# Reading an antibody interface on a DUF4258 protein

The surface this antibody covers is built around an exposed strand of its target, a DUF4258 domain-containing protein from Microbacteriaceae. Beside the strand lie an acidic loop, the N-terminus and a helical stretch near the C-terminus, so charged and nonpolar groups sit close together.

Target sequence: MEIRPSARKHGISDADIRHAIRHPRVYREVERDGDPQILIIGPAHDGRFLEIVIVPADGPTRVIHADNLRPKWYDLI

Starting antibody Fv: VH: DVKLVESGGGLVKLGGSLKLSCAASGFTLSSYLMSWVRQTPEKRLELVAVIFPVEAIIYYPDTVKGRFTISRDNAQNTLYLQMSSLKSEDTALYYCARARSRVSIVPAYWGQGTTLTVSS VL: DVVMTQTPLSLPVSLGDQASISCRSSQSLSSRYTGTGLHWYLQKPGQSPKLLIYKVSNRESGVPDRFSGSGSGTDFTLKISRVEAEDLGVYFCSQSRLLPITFGGGTKLEIK

Computed backbone of the complex, before any changes:
């Protein structure tokens, strides 16, 4: 899984991104501007929940977004 | 035609180990979320393990984490469940299941199952 | 984990009756982005579970239109308008909103 520069924009380490991906609480198809993507919610090493977006939705190969979980996603956990 | 055939079940003593196999045909196994789901003697269905199309993503519920390992062999189109430190609570009929679509997590196609019995 | 509760545990019917099965979840299954993660399975005697209805109300291919699903939030219902012999077995609801995927305890549809 390739971690794109856009996924590092919010200061989440590559190690925490990979940890959260490997421990998913949520794995769901979502749509952004008509494009299907996969949303993953899972913990960083310290237990904070991260929101992570991987693409393409069919056969994901890249992480394009990672940040601390935003309030709009709290209903998913 | 989507077909899933589980094998490798049997009688195992407490603390023992066993490896289950699931032969898949009619689709490329690595393109779909695959899962093991067991049915207890009380007929309850329980998720045991999930392997996502991306190999870096595997999920285990706490009841089996550290004891069970899901894996796949893409060349043989076969899914595996390695079980160790077996407990009486692991006695069940084990199903292999494929997700409904390449992006779904919903188990939609199920094999016939293979029975594990854990005895003292 | 999301707890799924089905009622009744057993539902005796005569052929041709209408049947209704209830499923409740311990948390809302609604999602603004991906639809509601509630599904129904039928396990006929001696067979593996078969997906019947996904995302509340969508019938899987080959499922007769006498099967219908409804509900939202935490409360969901499967209805069978005219029960046929091939409909007998155990019905399970399941949620896929959160891992682990969890199942209800089952409802046995059987002849009076």
């Amino acid at each position: 899984m390739e971690i794109r520069p856009s996924a590092r924009k919010h200061g989440i380490s590559d190690a925490d991104i990979r940890h959260a991906i490997r421990h998913p609480r949520v794995y769901r198809e979502v749509e952004r501007d008509g494009d299907p993507q996969i949303l993953i919610i899972g913990p960083a090493h310290d237990g904070r929940f991260l929101e992570i977006v991987i693409v393409p939705a069919d056969g994901p190969t890249r992480v394009i977004h990672a940040d601390n979980l935003r309030p709009k996603w709290y209903d998913l956990i | 035609d989507v077909k899933l055939v589980e094998s490798g079940g049997g009688l195992v003593k407490l603390g023992g180990s066993l490896k289950l196999s699931c032969a898949a045909s009619g689709f490329t196994l690595s393109s779909y979320l695959m899962s093991w789901v067991r049915q207890t003697p009380e007929k309850r269905l329980e998720l045991v393990a999930v392997i996502f199309p991306v190999e870096a993503i595997i999920y285990y519920p706490d009841t089996v984490k550290g004891r069970f390992t899901i894996s796949r062999d893409n060349a043989q189109n076969t899914l595996y469940l390695q079980m160790s430190s077996l407990k009486s609570e692991d006695t069940a009929l084990y199903y292999c299941a494929r997700a409904r679509s390449r992006v779904s997590i919903v188990p939609a196609y199920w094999g016939q199952g293979t029975t594990l019995t854990v005895s003292s | 984990d999301v707890v799924m509760t089905q009622t009744p545990l057993s539902l005796p019917v005569s052929l041709g009756d209408q049947a209704s099965i209830s499923c409740r979840s311990s948390q809302s299954l609604s999602s603004r982005y991906t639809g509601t993660g509630l599904h129904w399975y039928l396990q006929k005697p001696g067979q593996s579970p078969k997906l019947l209805i996904y995302k509340v109300s969508n019938r899987e291919s080959g499922v007769p239109d006498r099967f219908s699903g409804s509900g939202s939030g935490t409360d969901f219902t499967l209805k069978i308008s005219r029960v046929e012999a091939e409909d007998l077995g155990v019905y399970f609801c399941s949620q896929s909103r959160l891992l682990p995927i969890t199942f209800g305890g089952g409802t046995k549809l059987e002849i009076k």

Every structure and binding effect here is a computational prediction, with no experimental measurement behind it.

Binder residues carry HC or LC for heavy or light chain, and residues without a prefix belong to the target. Numbering runs sequentially along each chain and follows no antibody scheme. Each round is compared with the baseline, the best design up to that point.

## Round 1: LC R97K

LC R97, in CDR-L3, hydrogen-bonds to the backbone of D75 and rests on L76, with its positive charge close to that of R28. Does LC R97K give the target a stronger partner?

Yes, a stronger one is predicted, and it becomes the baseline. Lysine keeps both contacts and packs against R28, while HC E55 gains a hydrogen bond to the M1 backbone. Lysine is still positive, but its smaller tip probably sits more comfortably beside the target's arginine.

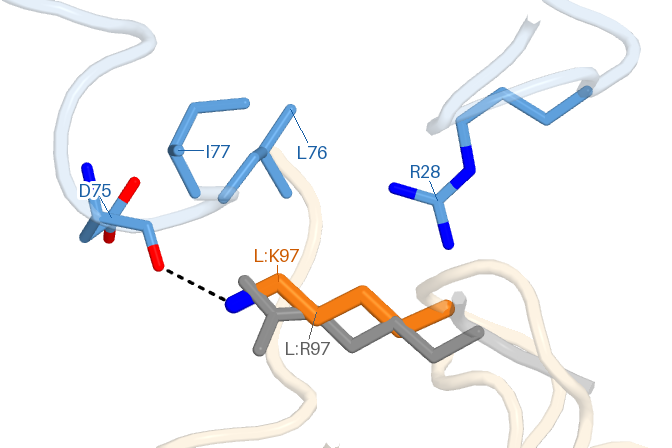
LC R97K near R28, D75, L76 and I77, with the old side chain gray, the new one orange and target residues blue. Here and below, any dashes link polar atoms that lie close in one sampled model; the description keeps to bonds found in a majority of the models.

## Round 2: LC L99R

LC L99 lies against P24 and R25, and its backbone hydrogen-bonds with that of R25. What does LC L99R do to predicted binding?

Negative, and strongly so. The baseline stays. The variant has no reliable pose from which to read contacts, but a long, charged side chain plausibly suits a nonpolar seat beside R25 poorly.

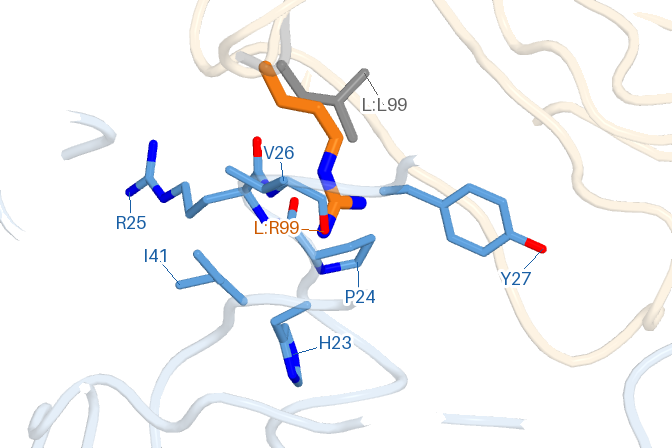
LC L99R laid onto the earlier design's pose, with target residues H23 to Y27 and I41.

## Round 3: HC R102Q

HC R102, in CDR-H3, packs against D58 in the acidic loop and forms a salt bridge with it. With HC R102Q, is binding increased, decreased or unchanged?

Decreased, by prediction, so arginine stays. Glutamine only grazes A57 and D58. It is polar but uncharged, and the lost salt bridge is the likely cost.

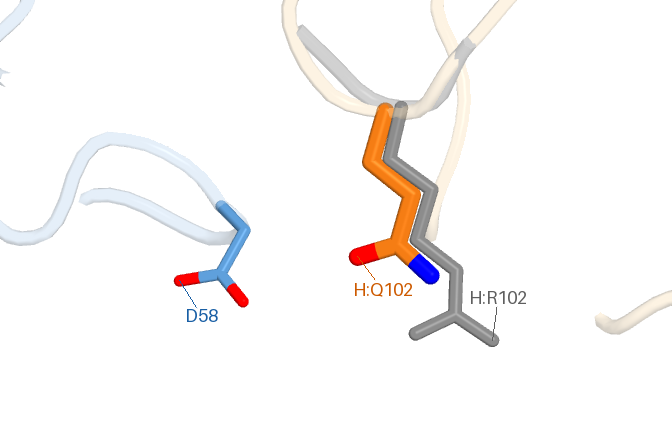
HC R102Q beside target D58.

## Round 4: HC R102H

The same arginine, paired with D58, now gives way to a ring. If we introduce HC R102H, does binding go down?

Yes, it is predicted to drop, and the baseline holds. Histidine, mostly neutral at physiological pH, packs on D58 without a salt bridge, and HC V103 loses its own contact there. Touching the aspartate seems a poor substitute for pairing with its charge.

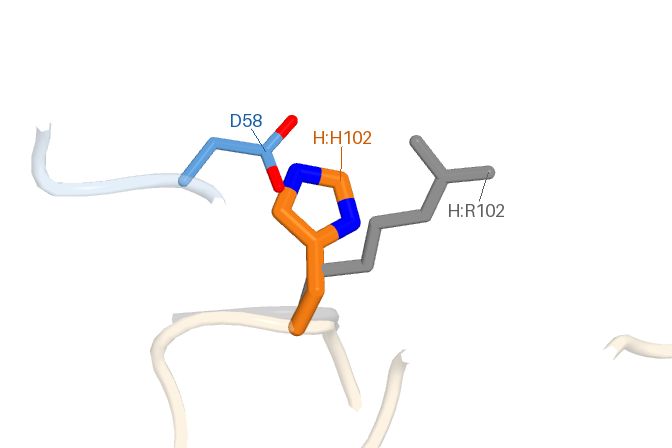
HC R102H with target D58.

## Round 5: LC L98V

LC L98 leans on R25 in the strand. With LC L98V, would the complex be more or less stable?

Less stable in the model, so leucine remains. Valine merely brushes R25, V26 and L76. It is nonpolar too, but probably too short to pack well here.

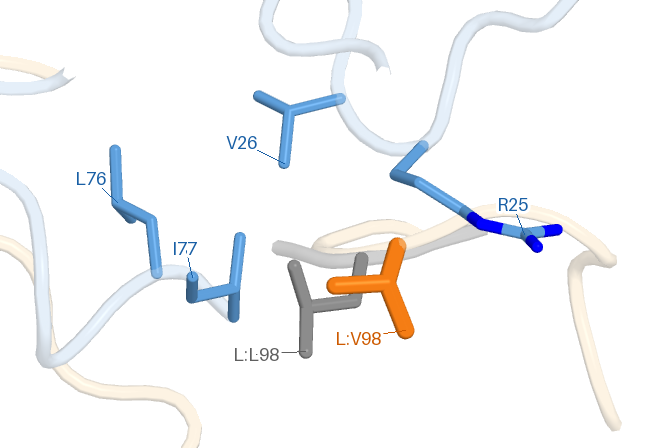
LC L98V among target R25, V26, L76 and I77.

## Round 6: LC R32K

LC R32, in CDR-L1, makes only glancing contact with K72. Does LC R32K make a stronger partner for the target?

No, the prediction is an equivalent one, and the baseline is unchanged. Lysine lightly touches D75 instead. Neither side chain is much engaged at this stage, which may explain the indifference.

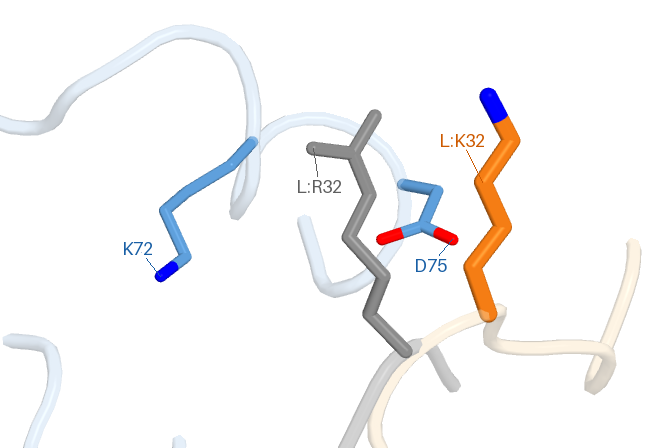
LC R32K near target K72 and D75.

## Round 7: HC F52W, HC R102Y and LC T34D

HC F52, in CDR-H2, covers P24 and Y27, and HC R102 pairs with D58. LC T34 skims R28, E29 and V30. What is the joint effect of HC F52W, HC R102Y and LC T34D?

Sharply negative for predicted binding, and none is kept. Tryptophan still covers P24 and Y27, tyrosine touches D58 without a salt bridge, and aspartate finds no lasting contact. The missing charge pair is a suspect, given rounds 3 and 4, but we cannot divide the blame.

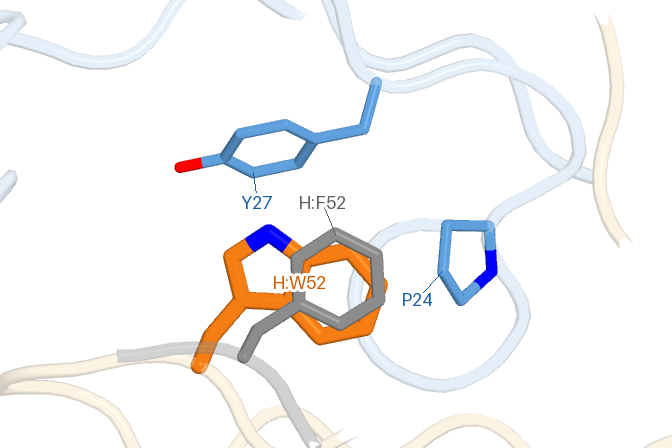
HC F52W against target P24 and Y27.

## Round 8: LC L99D

Return to LC L99, seated on P24 and R25. How would you classify binding after LC L99D: increased, decreased or unchanged?

Greatly decreased, by prediction, so leucine stays. Again no dependable pose emerges. Aspartate might seem a natural match for R25, yet both charges fare badly here, suggesting that the position needs nonpolar packing.

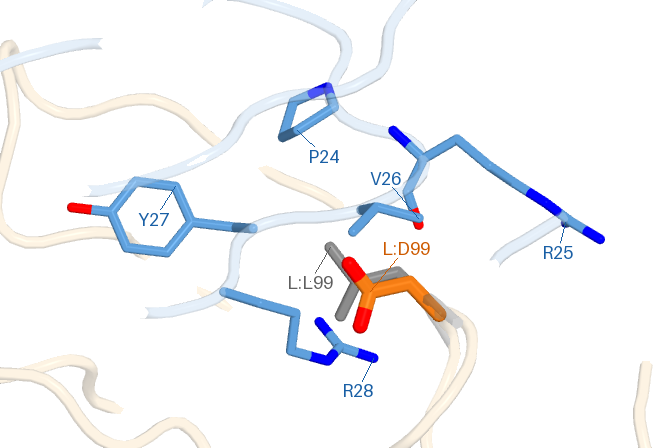
LC L99D with the target stretch from P24 to R28.

## Round 9: LC Y33N, LC T34S and LC P100L

LC Y33 rests on K72 and W73, LC T34 skims the strand, and LC P100 has no consistent target contact. Does binding fall with LC Y33N, LC T34S and LC P100L together?

No, predicted binding holds about steady, and the set is not adopted. Asparagine keeps only W73, serine packs on and hydrogen-bonds to R28, and the new leucine stays out of contact. HC E55 gains packing on M1 and HC I57 on R22, while LC L99 loses its packing on R25. Gains and losses may cancel.

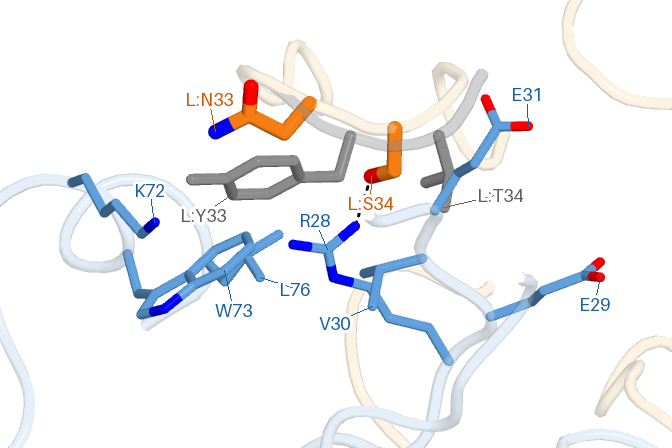
LC Y33N and LC T34S near target R28 to E31, K72, W73 and L76.

## Round 10: LC T34Q

Now LC T34, with its faint contacts to R28, E29 and V30, changes alone. Would LC T34Q leave the complex more or less stable?

About equally stable in the model, so threonine stays. Glutamine only brushes R28, and HC E55 loses its hydrogen bond to M1. A longer polar side chain apparently finds little to hold.

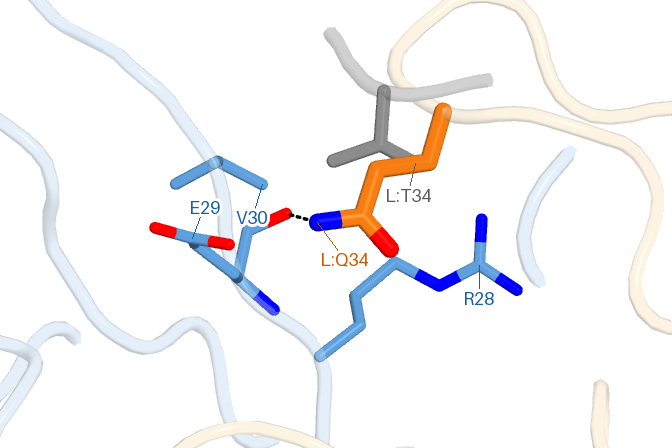
LC T34Q beside target R28, E29 and V30.

## Round 11: HC E55Y

In the baseline, HC E55 hydrogen-bonds to the backbone of M1. Does HC E55Y offer the target a stronger partner?

No, a weaker one is predicted, and glutamate is retained. Tyrosine packs on M1 without that bond, although the LC G35 backbone gains one to R28. A carboxylate may suit the N-terminus better than a ring does, though the bond vanished in round 10 at little cost.

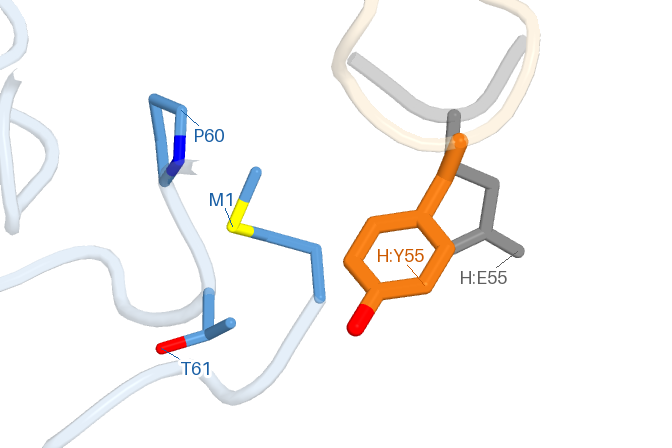
HC E55Y near target M1, P60 and T61.

## Round 12: HC I105P

HC I105, in CDR-H3, sits against the ring of Y27. What effect does HC I105P have on binding?

A large negative one is predicted, and the baseline stands. Proline makes no steady contact, and HC V103 comes away from A57 and D58. Because proline restricts the backbone, it may reshape the loop as well as remove a nonpolar contact.

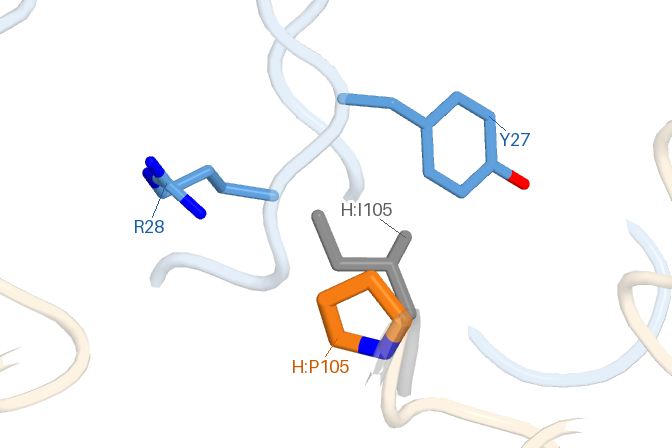
HC I105P beside target Y27 and R28.

## Round 13: LC L98A

LC L98, which packs on R25, is now cut back to a methyl group. Does LC L98A increase binding, decrease it or leave it unchanged?

Predicted binding decreases steeply, so leucine is kept. No trustworthy pose is found. Still, the decline from leucine through valine to alanine suggests that this position depends on nonpolar reach.

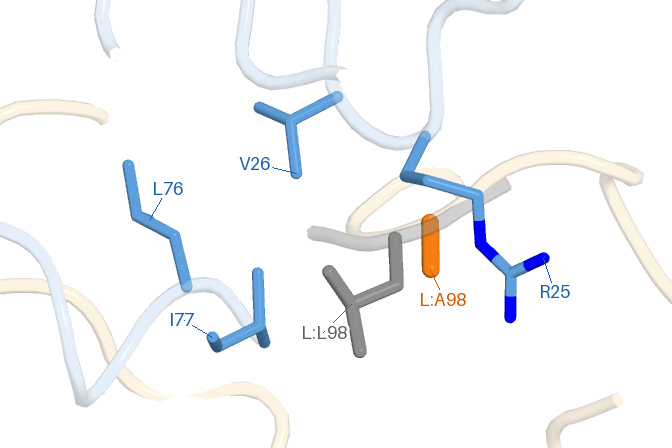
LC L98A with target R25, V26, L76 and I77.

## Round 14: HC V103T

HC V103 packs against E29, A57 and D58. If we make HC V103T, does binding go down?

No, it is predicted to go up, and this is the new baseline. Threonine still packs on E29 and A57, though no longer on D58, and adds a hydrogen bond to E29. It has nearly the shape of valine, so the likely benefit is a hydroxyl where a methyl faced an acidic neighbor.

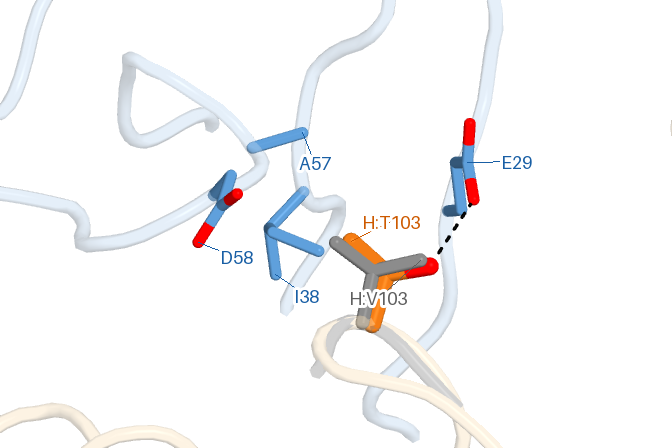
HC V103T among target E29, I38, A57 and D58.

## Round 15: LC L99F

LC L99 combines packing on P24 and R25 with backbone hydrogen bonds to R25. Is the complex more or less stable with LC L99F?

Less stable, by prediction, and the substitution is dropped. Phenylalanine keeps its bonds and packing with R25 but loses P24. HC I57 also loses P24, while HC V54 gains G59. Being nonpolar is apparently not enough, as the ring may be too bulky for this seat.

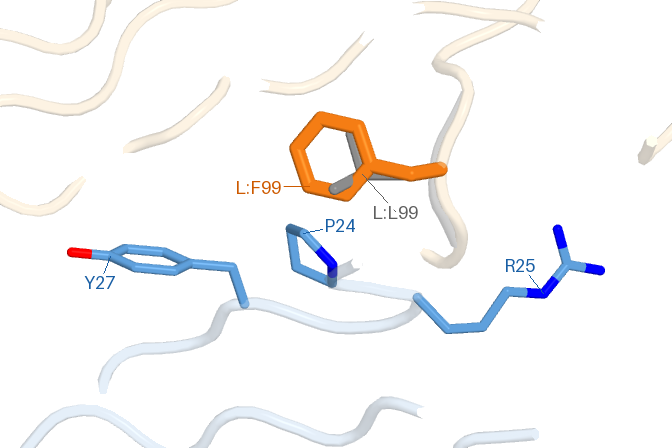
LC L99F against target P24, R25 and Y27.

## Round 16: LC T34L

In the current baseline, LC T34 packs on R28 and hydrogen-bonds to it. Does LC T34L give the target a stronger partner?

Yes, a stronger one is predicted, and it takes over as the baseline. Leucine gives up the hydrogen bond but packs on R28, V30, W73 and L76, spanning strand and helix. HC T103 also reaches I38, and the LC G35 backbone bonds to R28. Leucine probably fills a nonpolar patch that the polar residues tried here left unused.

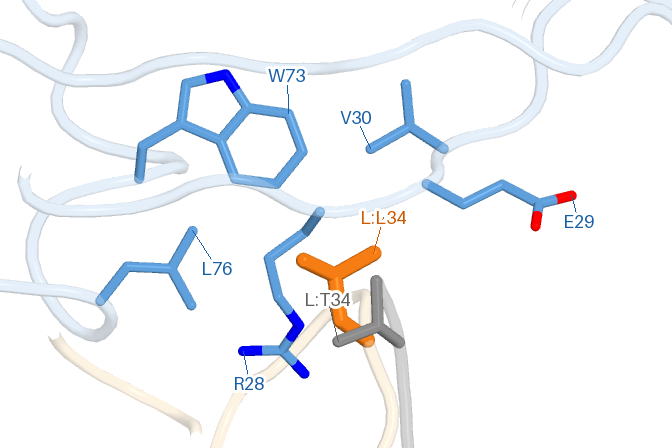
LC T34L among target R28, E29, V30, W73 and L76.

## Round 17: LC S30D, LC G37P and LC L99V

LC S30 just grazes D75, LC G37 has no stable contact, and LC L99 holds P24 and R25. How do LC S30D, LC G37P and LC L99V together affect predicted binding?

Positive, and all three enter the baseline. Aspartate still only grazes D75, proline packs on R28, and valine preserves leucine's packing and backbone bonds. LC K97 gains I77, and LC L98 gains packing on R25. Proline may also stiffen CDR-L1, but no single substitution can take the credit.

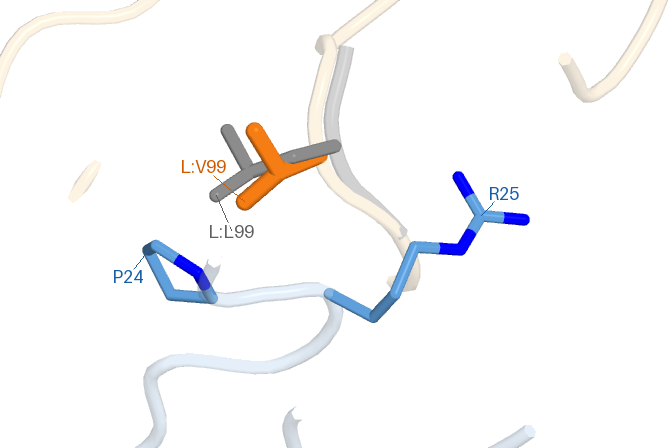
LC L99V against target P24 and R25.

## The resulting design

The best design is that of round 17, carrying HC V103T with LC S30D, LC T34L, LC G37P, LC R97K and LC L99V. It is predicted to bind far better than the start, and its interface is modelled with confidence.

Final sequence: VH: DVKLVESGGGLVKLGGSLKLSCAASGFTLSSYLMSWVRQTPEKRLELVAVIFPVEAIIYYPDTVKGRFTISRDNAQNTLYLQMSSLKSEDTALYYCARARSRTSIVPAYWGQGTTLTVSS VL: DVVMTQTPLSLPVSLGDQASISCRSSQSLDSRYLGTPLHWYLQKPGQSPKLLIYKVSNRESGVPDRFSGSGSGTDFTLKISRVEAEDLGVYFCSQSKLVPITFGGGTKLEIK

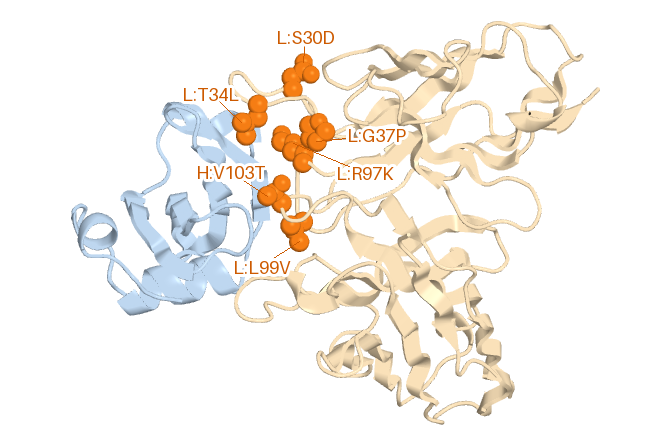
The whole final complex, with the target pale blue, the binder pale orange and side chains that differ from the start as orange spheres.

## What does this target want from a binder?

Along P24 to Y27, the predictions favor well-fitted nonpolar side chains. That means leucine at LC 98, isoleucine at HC 105, and leucine or valine at LC 99, whose backbone pairs with R25. HC F52, HC V54 and HC I57 add to this cover, though none was changed alone. Between strand and helix, leucine at LC 34 is preferred for the patch around V30, W73 and L76.

At the polar edges, they favor arginine at HC 102 for D58, threonine at HC 103 for E29, glutamate at HC 55 for M1, and lysine over arginine at LC 97 beside R28. In the final model, LC R32 also forms a salt bridge with D75, although its value there is untested.

The predictions argue against a charge or an aromatic ring at LC 99, a shorter side chain at LC 98, proline at HC 105, tyrosine at HC 55, and giving up the positive charge that meets D58.